Scientist: The target is a DUF2314 domain-containing protein from the Bacillus cereus group.

Target sequence: MYTLVDGLMQNKLHPETFEIPTKEELSSLRNGKIVKLGFEEEGKLTERMWVSIVEVGSDRSEFKGVLDNIPAQLDTVKYQDVIEFEAKNILAIFED

Starting antibody Fv, numbered sequentially along each chain: VH: EVQLQQSGADLVKPGASVKLSCTASGFTFINSFIHWVKQRPEQGLEWIGRIWIIKGKIKYDPKFQGKATITTDTSSNTAYLQLSSLTSEDTAVYYCASELDTRPPPLEYWGQGTSVTVSS VL: DIQMTQSPASLSASVGETVTITCRASGNVGFDFAWYQQKQGKSPQLLVYSKSSLADGVPSRFSGSGSGTQYSLKINSLQPEDFGSYYCQHSKRSPYTFGGGTKLEIK

Modelled complex:
Amino acid sequence: MYTLVDGLMQNKLHPETFEIPTKEELSSLRNGKIVKLGFEEEGKLTERMWVSIVEVGSDRSEFKGVLDNIPAQLDTVKYQDVIEFEAKNILAIFED
Amino acid sequence: EVQLQQSGADLVKPGASVKLSCTASGFTFINSFIHWVKQRPEQGLEWIGRIWIIKGKIKYDPKFQGKATITTDTSSNTAYLQLSSLTSEDTAVYYCASELDTRPPPLEYWGQGTSVTVSS
Amino acid sequence: DIQMTQSPASLSASVGETVTITCRASGNVGFDFAWYQQKQGKSPQLLVYSKSSLADGVPSRFSGSGSGTQYSLKINSLQPEDFGSYYCQHSKRSPYTFGGGTKLEIK
Repeated sequence: MYTLVDGLMQNKLHPETFEIPTKEELSSLRNGKIVKLGFEEEGKLTERMWVSIVEVGSDRSEFKGVLDNIPAQLDTVKYQDVIEFEAKNILAIFED
Repeated sequence: EVQLQQSGADLVKPGASVKLSCTASGFTFINSFIHWVKQRPEQGLEWIGRIWIIKGKIKYDPKFQGKATITTDTSSNTAYLQLSSLTSEDTAVYYCASELDTRPPPLEYWGQGTSVTVSS
Repeated sequence: DIQMTQSPASLSASVGETVTITCRASGNVGFDFAWYQQKQGKSPQLLVYSKSSLADGVPSRFSGSGSGTQYSLKINSLQPEDFGSYYCQHSKRSPYTFGGGTKLEIK
């Protein structure tokens, strides 16, 4: 069973080396935006993978997206799975 | 072991085209971004463009729009850079570099470079 | 587009000295900033990513710092193997431009 990295917590612990999006950047998220999440399984390296947003919760605190990467080691999540996540889980926003 | 193996040197005539290759091994090619970088003799590095392979999303520096075309063949883990309408300004070493698939370091792995010489 | 202004263009220093190379970005790049070293006749190699994180195998005498638009690479106690060219790059948004480079010559 995978879990998602809490980016807000990691930023608090490592503010000089662990960047997360600002509240302003998060407020601009909408369907079609692509975000990076950290996926963890016990005994495996964290995989930071891209997720395309398909649903934004009414208060912009909860999201659904589709996984756009093929996991290298993780067994409990796969390419194209629907991922439910919170704003705190967003590690980066893809910028073209 | 991560490797980006580039094609050999080319000597080409003005007005022709050339297609350079970059074959990857040791990582999940389809998850990665492949970047192309130009370095003219005695000059600095110029970013040409990149492709996010799984999504097929390509970006170019505007200076290379129309000059460079990035393509891939996922069955052979190979990215290509085609340069068209060659001039002496295109004489350079061309590098491919990978932005790691799901890890944060940019351009961690570099190919050995391919020398292109455009002679009149 | 974000432009990277790197200085100095060239620098001579003795073994054991400390040098600093700077880059200024024309727009805010945050953590989307890296330093590369290129030795004569070789491909570039990543030194620093996310503005201050050292790439694997890079000696601790190298350090990156900065924020927003102003970034520095510091090399403490220069060694003979540090001679070469150094480039900064941003990855905030396309095009991901490089700085003009700094050629470091060891006296």

All structures and binding outcomes here are computed predictions, not assay results.

Is the binder predicted to bind the target better with VH I54M + VL F31I?

Colleague: Yes, far better, and this design becomes the current lead. In CDR-H2, VH M54 keeps the contact with target Y79 and trades I70 for D68. In CDR-L1, VL I31 lies against target T17, F18 and E19, where the phenylalanine touched E16, T17 and E19. VH R50 loses a salt bridge, but new contacts form with target R48, W50 and F94. A flexible methionine and a smaller isoleucine may seat the loops better, though neither earns the credit alone.

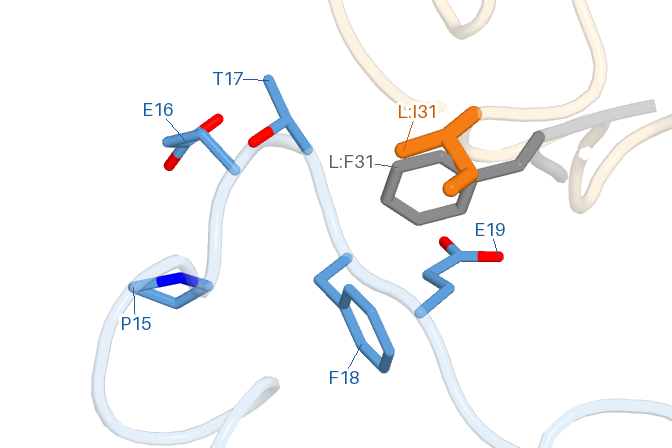
VL F31I beside target P15 to E19, with the old side chain gray, the new one orange and target residues blue. Here and below, any dashes link polar atoms that lie close in one sampled model; some don't hold up in repeat predictions, and the text doesn't count them.

Scientist: What happens to predicted affinity when VH F33L + VL S50Y + VL Y96N is introduced?

Colleague: It falls, so the current lead stays. VH F33 in CDR-H1 rests on target W50 and F94, which leucine only grazes here. VL 50 in CDR-L2 goes from brushing target T17 to brushing R48. In CDR-L3, VL Y96 hydrogen bonds to target E95, and the shorter asparagine makes no lasting contact. The loss can't be pinned on one edit.

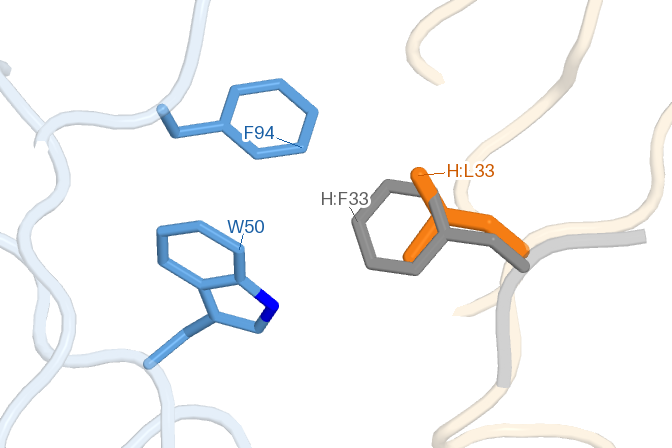
VH F33L with target W50 and F94.

Scientist: After VH D101F + VL I31L, how well should the binder bind?

Colleague: Probably far less well. VH D101 in CDR-H3 lies against target R48 and hydrogen bonds to its backbone. Phenylalanine cannot make that bond and sits by target W50 and N69 instead. VL L31 keeps isoleucine's contacts and adds target E16, but VL K51 loses its backbone bond to that residue. Either edit could be costly.

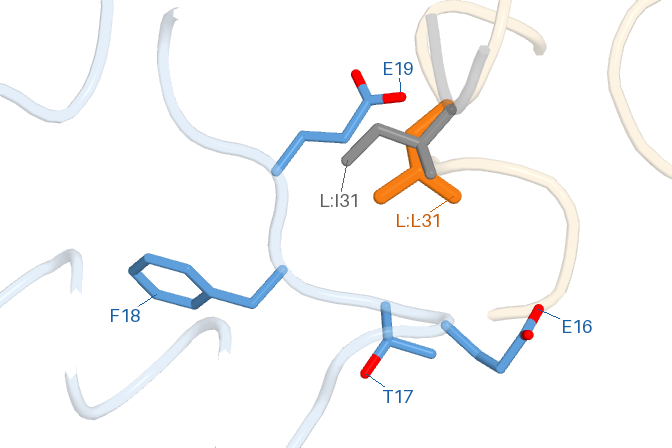
VL I31L with target E16, T17, F18 and E19.

Scientist: How would you classify the predicted effect of VH I30L + VH D101E + VL S94N on binding?

Colleague: Decreased. VH 30 touches target I70 either way. VH E101 keeps the negative charge but only skims target K36 and R48, so length may matter as well as charge. VL N94 loses the hydrogen bond that serine's backbone makes to target E95. Those polar losses are plausible causes.

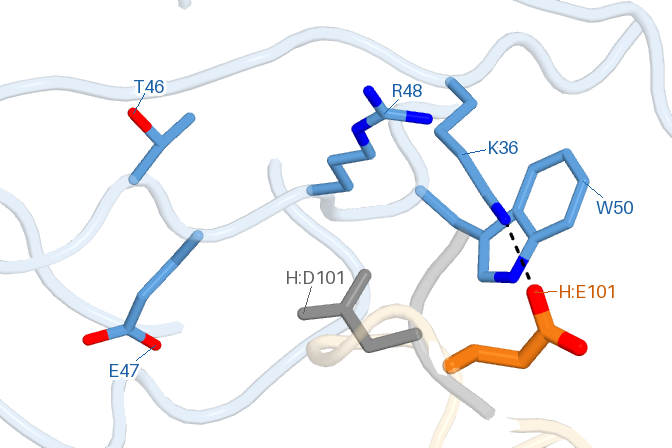
VH D101E among target K36, T46, E47, R48 and W50.

Scientist: How does VH T28I + VH K59Q alter the modelled interaction?

Colleague: It leaves it about the same, and the current lead stands. Threonine at VH 28 hardly reaches target I70, whereas isoleucine nestles against I70 and A72. VH 59 gives up its contact and backbone bond with target D96 for a bond to the backbone of E95. The edits may offset each other, or both may matter little.

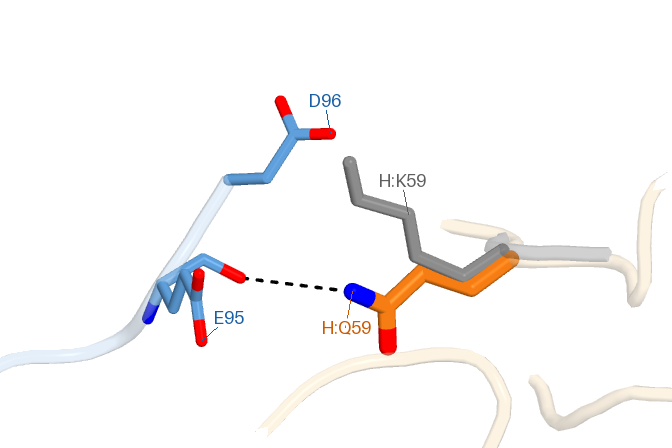
VH K59Q with target E95 and D96.

Scientist: Is binding predicted to be better with VH M54W?

Colleague: No, far worse. Methionine fits against target D68 and Y79, but with tryptophan the complex has no reliable predicted arrangement, so there are no new contacts to read. The rigid double ring may be too bulky for this spot.

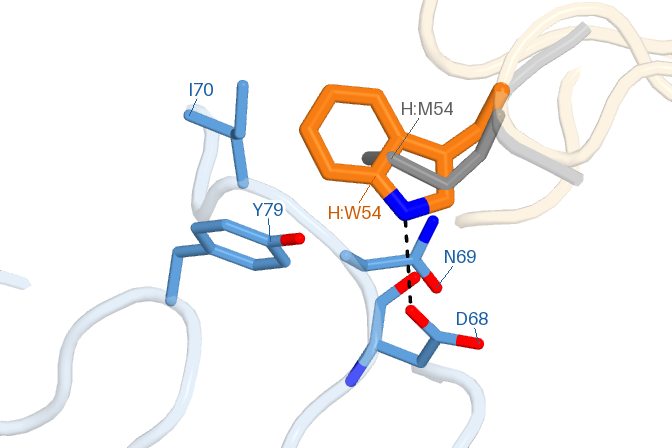
VH M54W near target D68, N69, I70 and Y79.

Scientist: What happens to computed affinity with VH M54R?

Colleague: It falls sharply, and again the binding mode is uncertain. Arginine might seem a natural partner for target D68, but VH K55 already pairs with that residue in the starting design. My inference is that the surface by target Y79 prefers a medium-sized, nonpolar side chain.

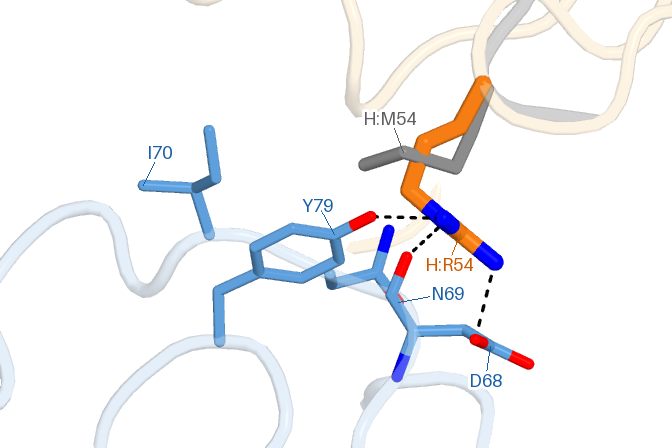
VH M54R near target D68, N69, I70 and Y79.

Scientist: After VH K57T + VH T102Q, how well is it expected to bind?

Colleague: Probably far less well. VH K57 in CDR-H2 lies on target F94 and forms a salt bridge with D96, while threonine scarcely reaches either. VH 102 goes from grazing target K36 and R48 to hydrogen bonding with E47 and the backbone of I70. Meanwhile VH D101 shifts from target R48 toward W50 and N69. New hydrogen bonds apparently don't repay what is disturbed.

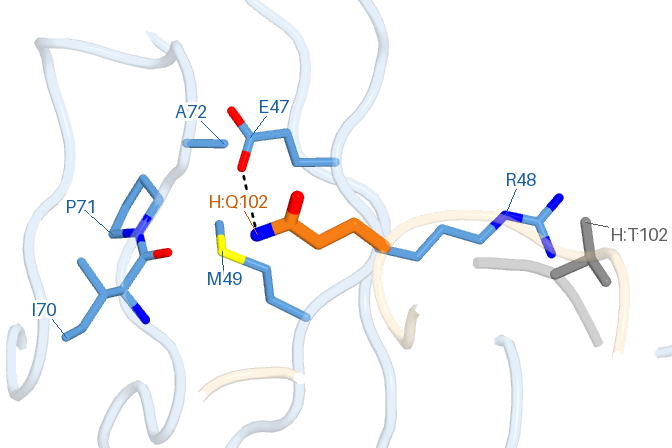
VH T102Q with target E47 to M49 and I70 to A72, the old binder overlaid on the new pose.

Scientist: Is predicted binding increased, decreased or unchanged by VL R93N + VL Y96L?

Colleague: Greatly decreased. VL R93 only brushes target E95, and asparagine loses even that, along with a positive charge near the acid. Leucine at VL 96 has no hydroxyl to hydrogen bond with target E95. VH D101 also comes away from target R48. Weakening CDR-L3's hold on the acidic tail is a likely cause.

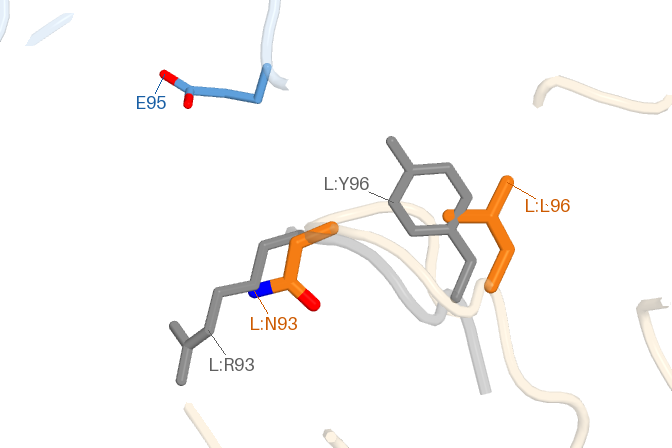
VL R93N + VL Y96L with target E95.

Scientist: How does VL Y96W alone alter the predicted interaction?

Colleague: It diminishes it. Tryptophan keeps an aromatic ring but makes no stable target contact, and the hydrogen bond to target E95 disappears. Like the asparagine and leucine designs, this suggests that tyrosine matters for where it places its hydroxyl.

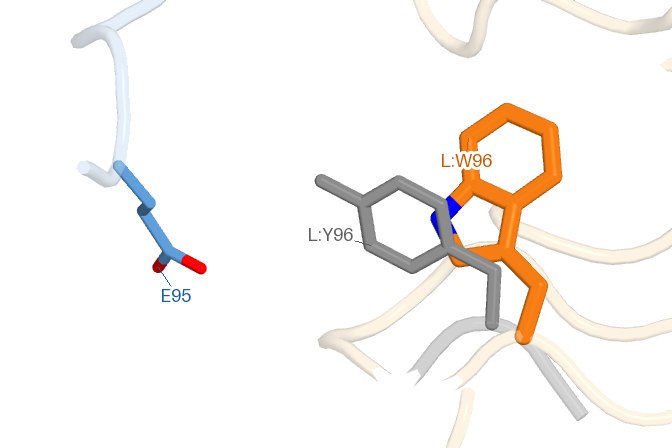
VL Y96W with target E95.

Scientist: Should the binder bind better with VH T28I + VH I30L + VH K57I?

Colleague: Yes, it is predicted to, and this becomes the current lead. VH I28 gains packing on target I70 and A72, VH L30 stays on I70, and VH M54 now touches I70 too. VH I57 surrenders the salt bridge to target D96 but keeps the contact with F94 that threonine largely lost. VL K51 also loses its salt bridge to target E16. Better nonpolar coverage may outweigh those ion pairs, although no edit is isolated.

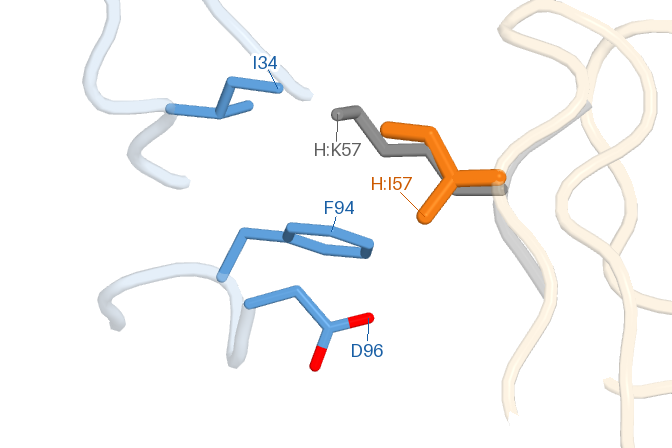
VH K57I with target I34, F94 and D96.

Scientist: What happens to modelled affinity when VH N31Y + VL I31R is introduced?

Colleague: It falls steeply, and the complex can't be placed with confidence. VH N31 normally fits against target N69 and I70, hydrogen bonding to the first and to the backbone of the second. VL I31 lies on target T17 and E19. Both replacements are larger and could crowd these close fits, but their effects can't be separated.

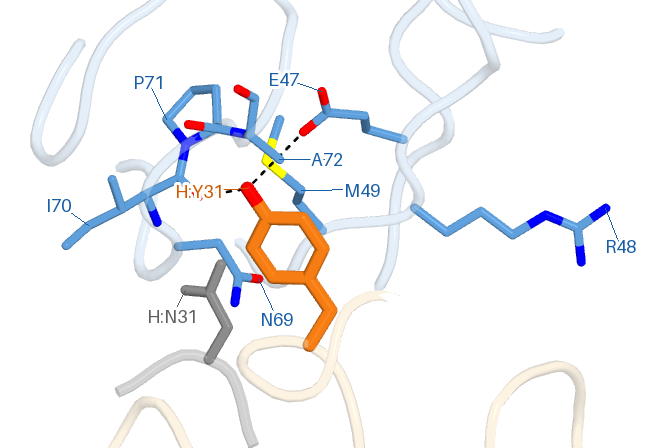
VH N31Y near target E47 to M49 and N69 to A72.

Scientist: After VH I28Y, how well should it bind?

Colleague: Probably less well than before. Tyrosine touches target I70 and A72 just as isoleucine does, so the local contacts don't explain it. Elsewhere, VH M54 slides from target I70 to D68 and VL Y96 loses its bond to target E95, though VL K51 regains its salt bridge. The larger ring may nudge the whole binder.

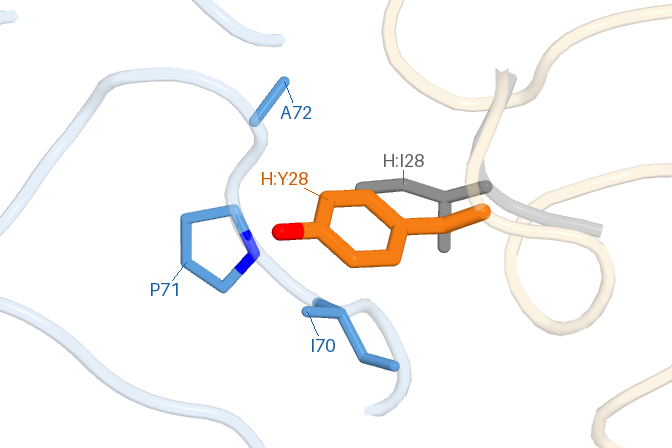
VH I28Y with target I70, P71 and A72.

Scientist: How would you classify the predicted effect of VH F33L on its own?

Colleague: Binding is increased, and this design is now the current lead. Leucine lets go of target W50 but stays on F94. VH I57 gains contact with target D96, and salt bridges form from VH D101 to target K36 and from VL K51 to target E16. The smaller side chain may let its neighbours settle in. Its earlier showing came with two VL edits and a different background, so that loss was no verdict on leucine.

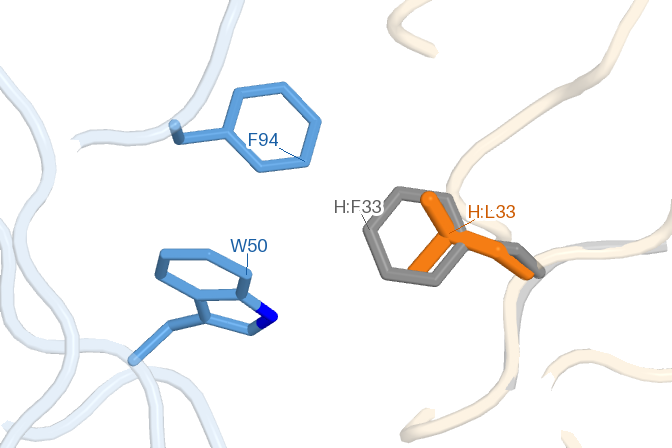
VH F33L with target W50 and F94.

Scientist: How does VH L33F + VH R50A + VH M54S alter the computed interaction?

Colleague: It is greatly diminished. Phenylalanine at VH 33 still touches target F94, but undoes the last gain. Alanine at VH 50 loses arginine's hydrogen bond to the backbone of target E95. Serine at VH 54 swaps packing on target I70 and Y79 for a bond to the backbone of D68. VH L30 and VH K55 find new contacts, but VH D101 loses target K36 and R48. All three edits may contribute.

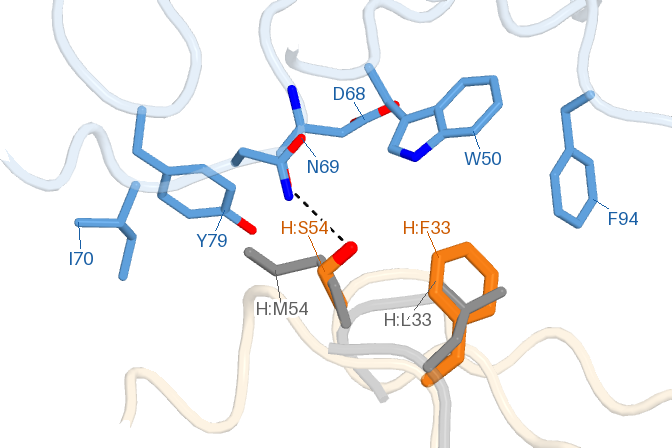
VH M54S + VH L33F with target W50, D68 to I70, Y79 and F94.

Scientist: Is binding predicted to be better with VH L33D + VL R93T?

Colleague: No, far worse. Aspartate at VH 33 loses the contact with target F94, and a charged group is a poor match for an aromatic surface near an acidic tail. VL T93 grazes target E95 as arginine does, but without the complementary charge, and VL S94 loses its bond to that residue. Both edits make the binder more negative, which could hurt here.

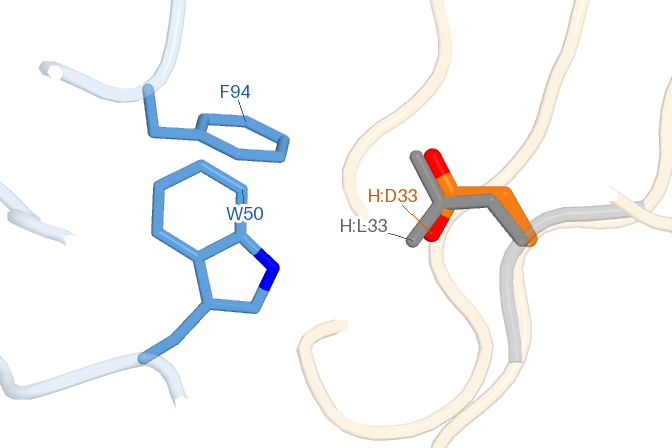
VH L33D with target W50 and F94.

Scientist: What happens to predicted affinity with VH R50E + VL I31G?

Colleague: It falls a long way. Glutamate at VH 50 loses the bond to the backbone of target E95 and may repel the tail. VL S94 and VL Y96 lose their bonds to target E95 too, though VH K59 gains one. Glycine at VL 31 keeps the backbone hydrogen bond to target E19, but has no side chain to lay against T17 and E19. Either change could account for the drop.

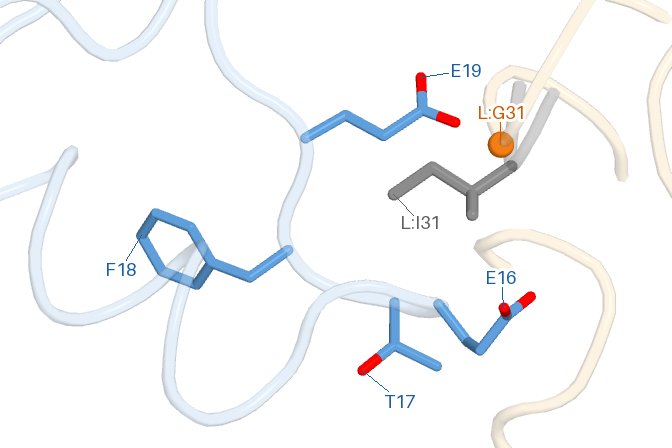
VL I31G with target E16, T17, F18 and E19.

Scientist: After VH L33V + VL I31L, how well is the binder expected to bind?

Colleague: Probably far less well. Valine at VH 33 seems too short to hold target F94, and the salt bridge from VH D101 to target K36 disappears. VL L31 adds contacts with target E16 and F18, yet VL K51 again loses its backbone bond to target E16. Both designs with VL L31 fare badly, but each carries another edit, so its role stays uncertain.

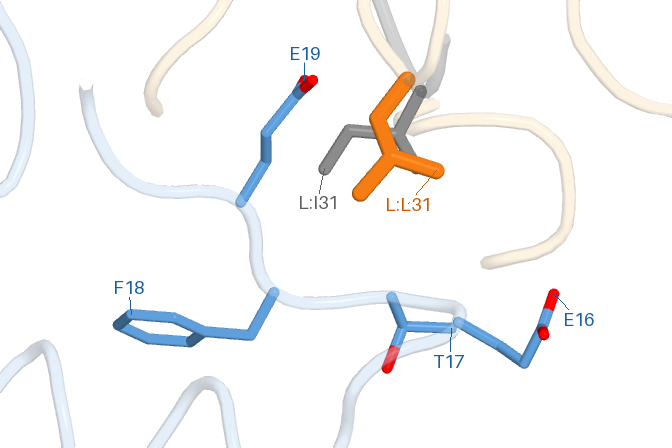
VL I31L with target E16, T17, F18 and E19.

Scientist: Which design is best overall?

Colleague: The one carrying VH T28I + VH I30L + VH F33L + VH I54M + VH K57I + VL F31I. It is predicted to bind far better than the start, with a confidently modelled interface.

Its sequence is: VH: EVQLQQSGADLVKPGASVKLSCTASGFIFLNSLIHWVKQRPEQGLEWIGRIWIMKGIIKYDPKFQGKATITTDTSSNTAYLQLSSLTSEDTAVYYCASELDTRPPPLEYWGQGTSVTVSS VL: DIQMTQSPASLSASVGETVTITCRASGNVGIDFAWYQQKQGKSPQLLVYSKSSLADGVPSRFSGSGSGTQYSLKINSLQPEDFGSYYCQHSKRSPYTFGGGTKLEIK

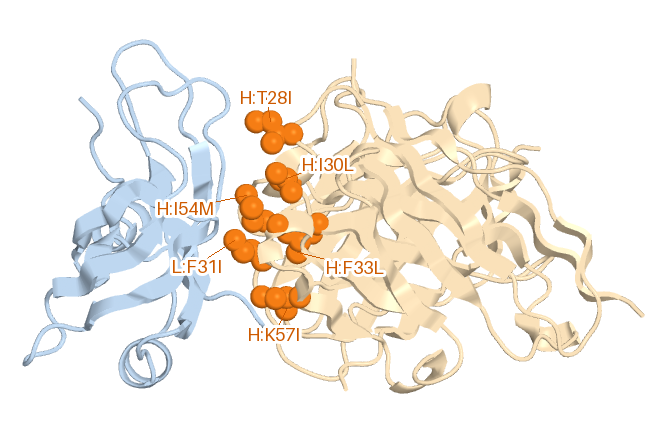
The final complex, with the target pale blue, the binder pale orange and side chains that differ from the start as orange spheres.

Scientist: What does this target want from a binder?

Colleague: The predictions favor medium-sized nonpolar side chains on its hydrophobic patches. VH I28, L30 and M54 gather around target I70, A72 and Y79, while VH L33 and I57 cover target F94. VH W52, never edited, spans target I34, W50, D68 and F94, and VL I31 lies along target T17 and E19.

Around these, they favor well-placed polar groups: VH N31 at target N69 and I70, VH K55 at target D68, VH D101 at target K36 and R48, and VL K51 at target E16. The target's acidic tail, E95 and D96, is held by VH R50 and K59 with VL S94 and Y96.

The clearest things to avoid are tryptophan or arginine at VH 54, tyrosine at VH 28 and tryptophan at VL 96. Combined edits also argue, less directly, against shrinking VH 33 below leucine, replacing VH D101, and removing positive charge or adding acid at VH 33, VH 50 or VL 93.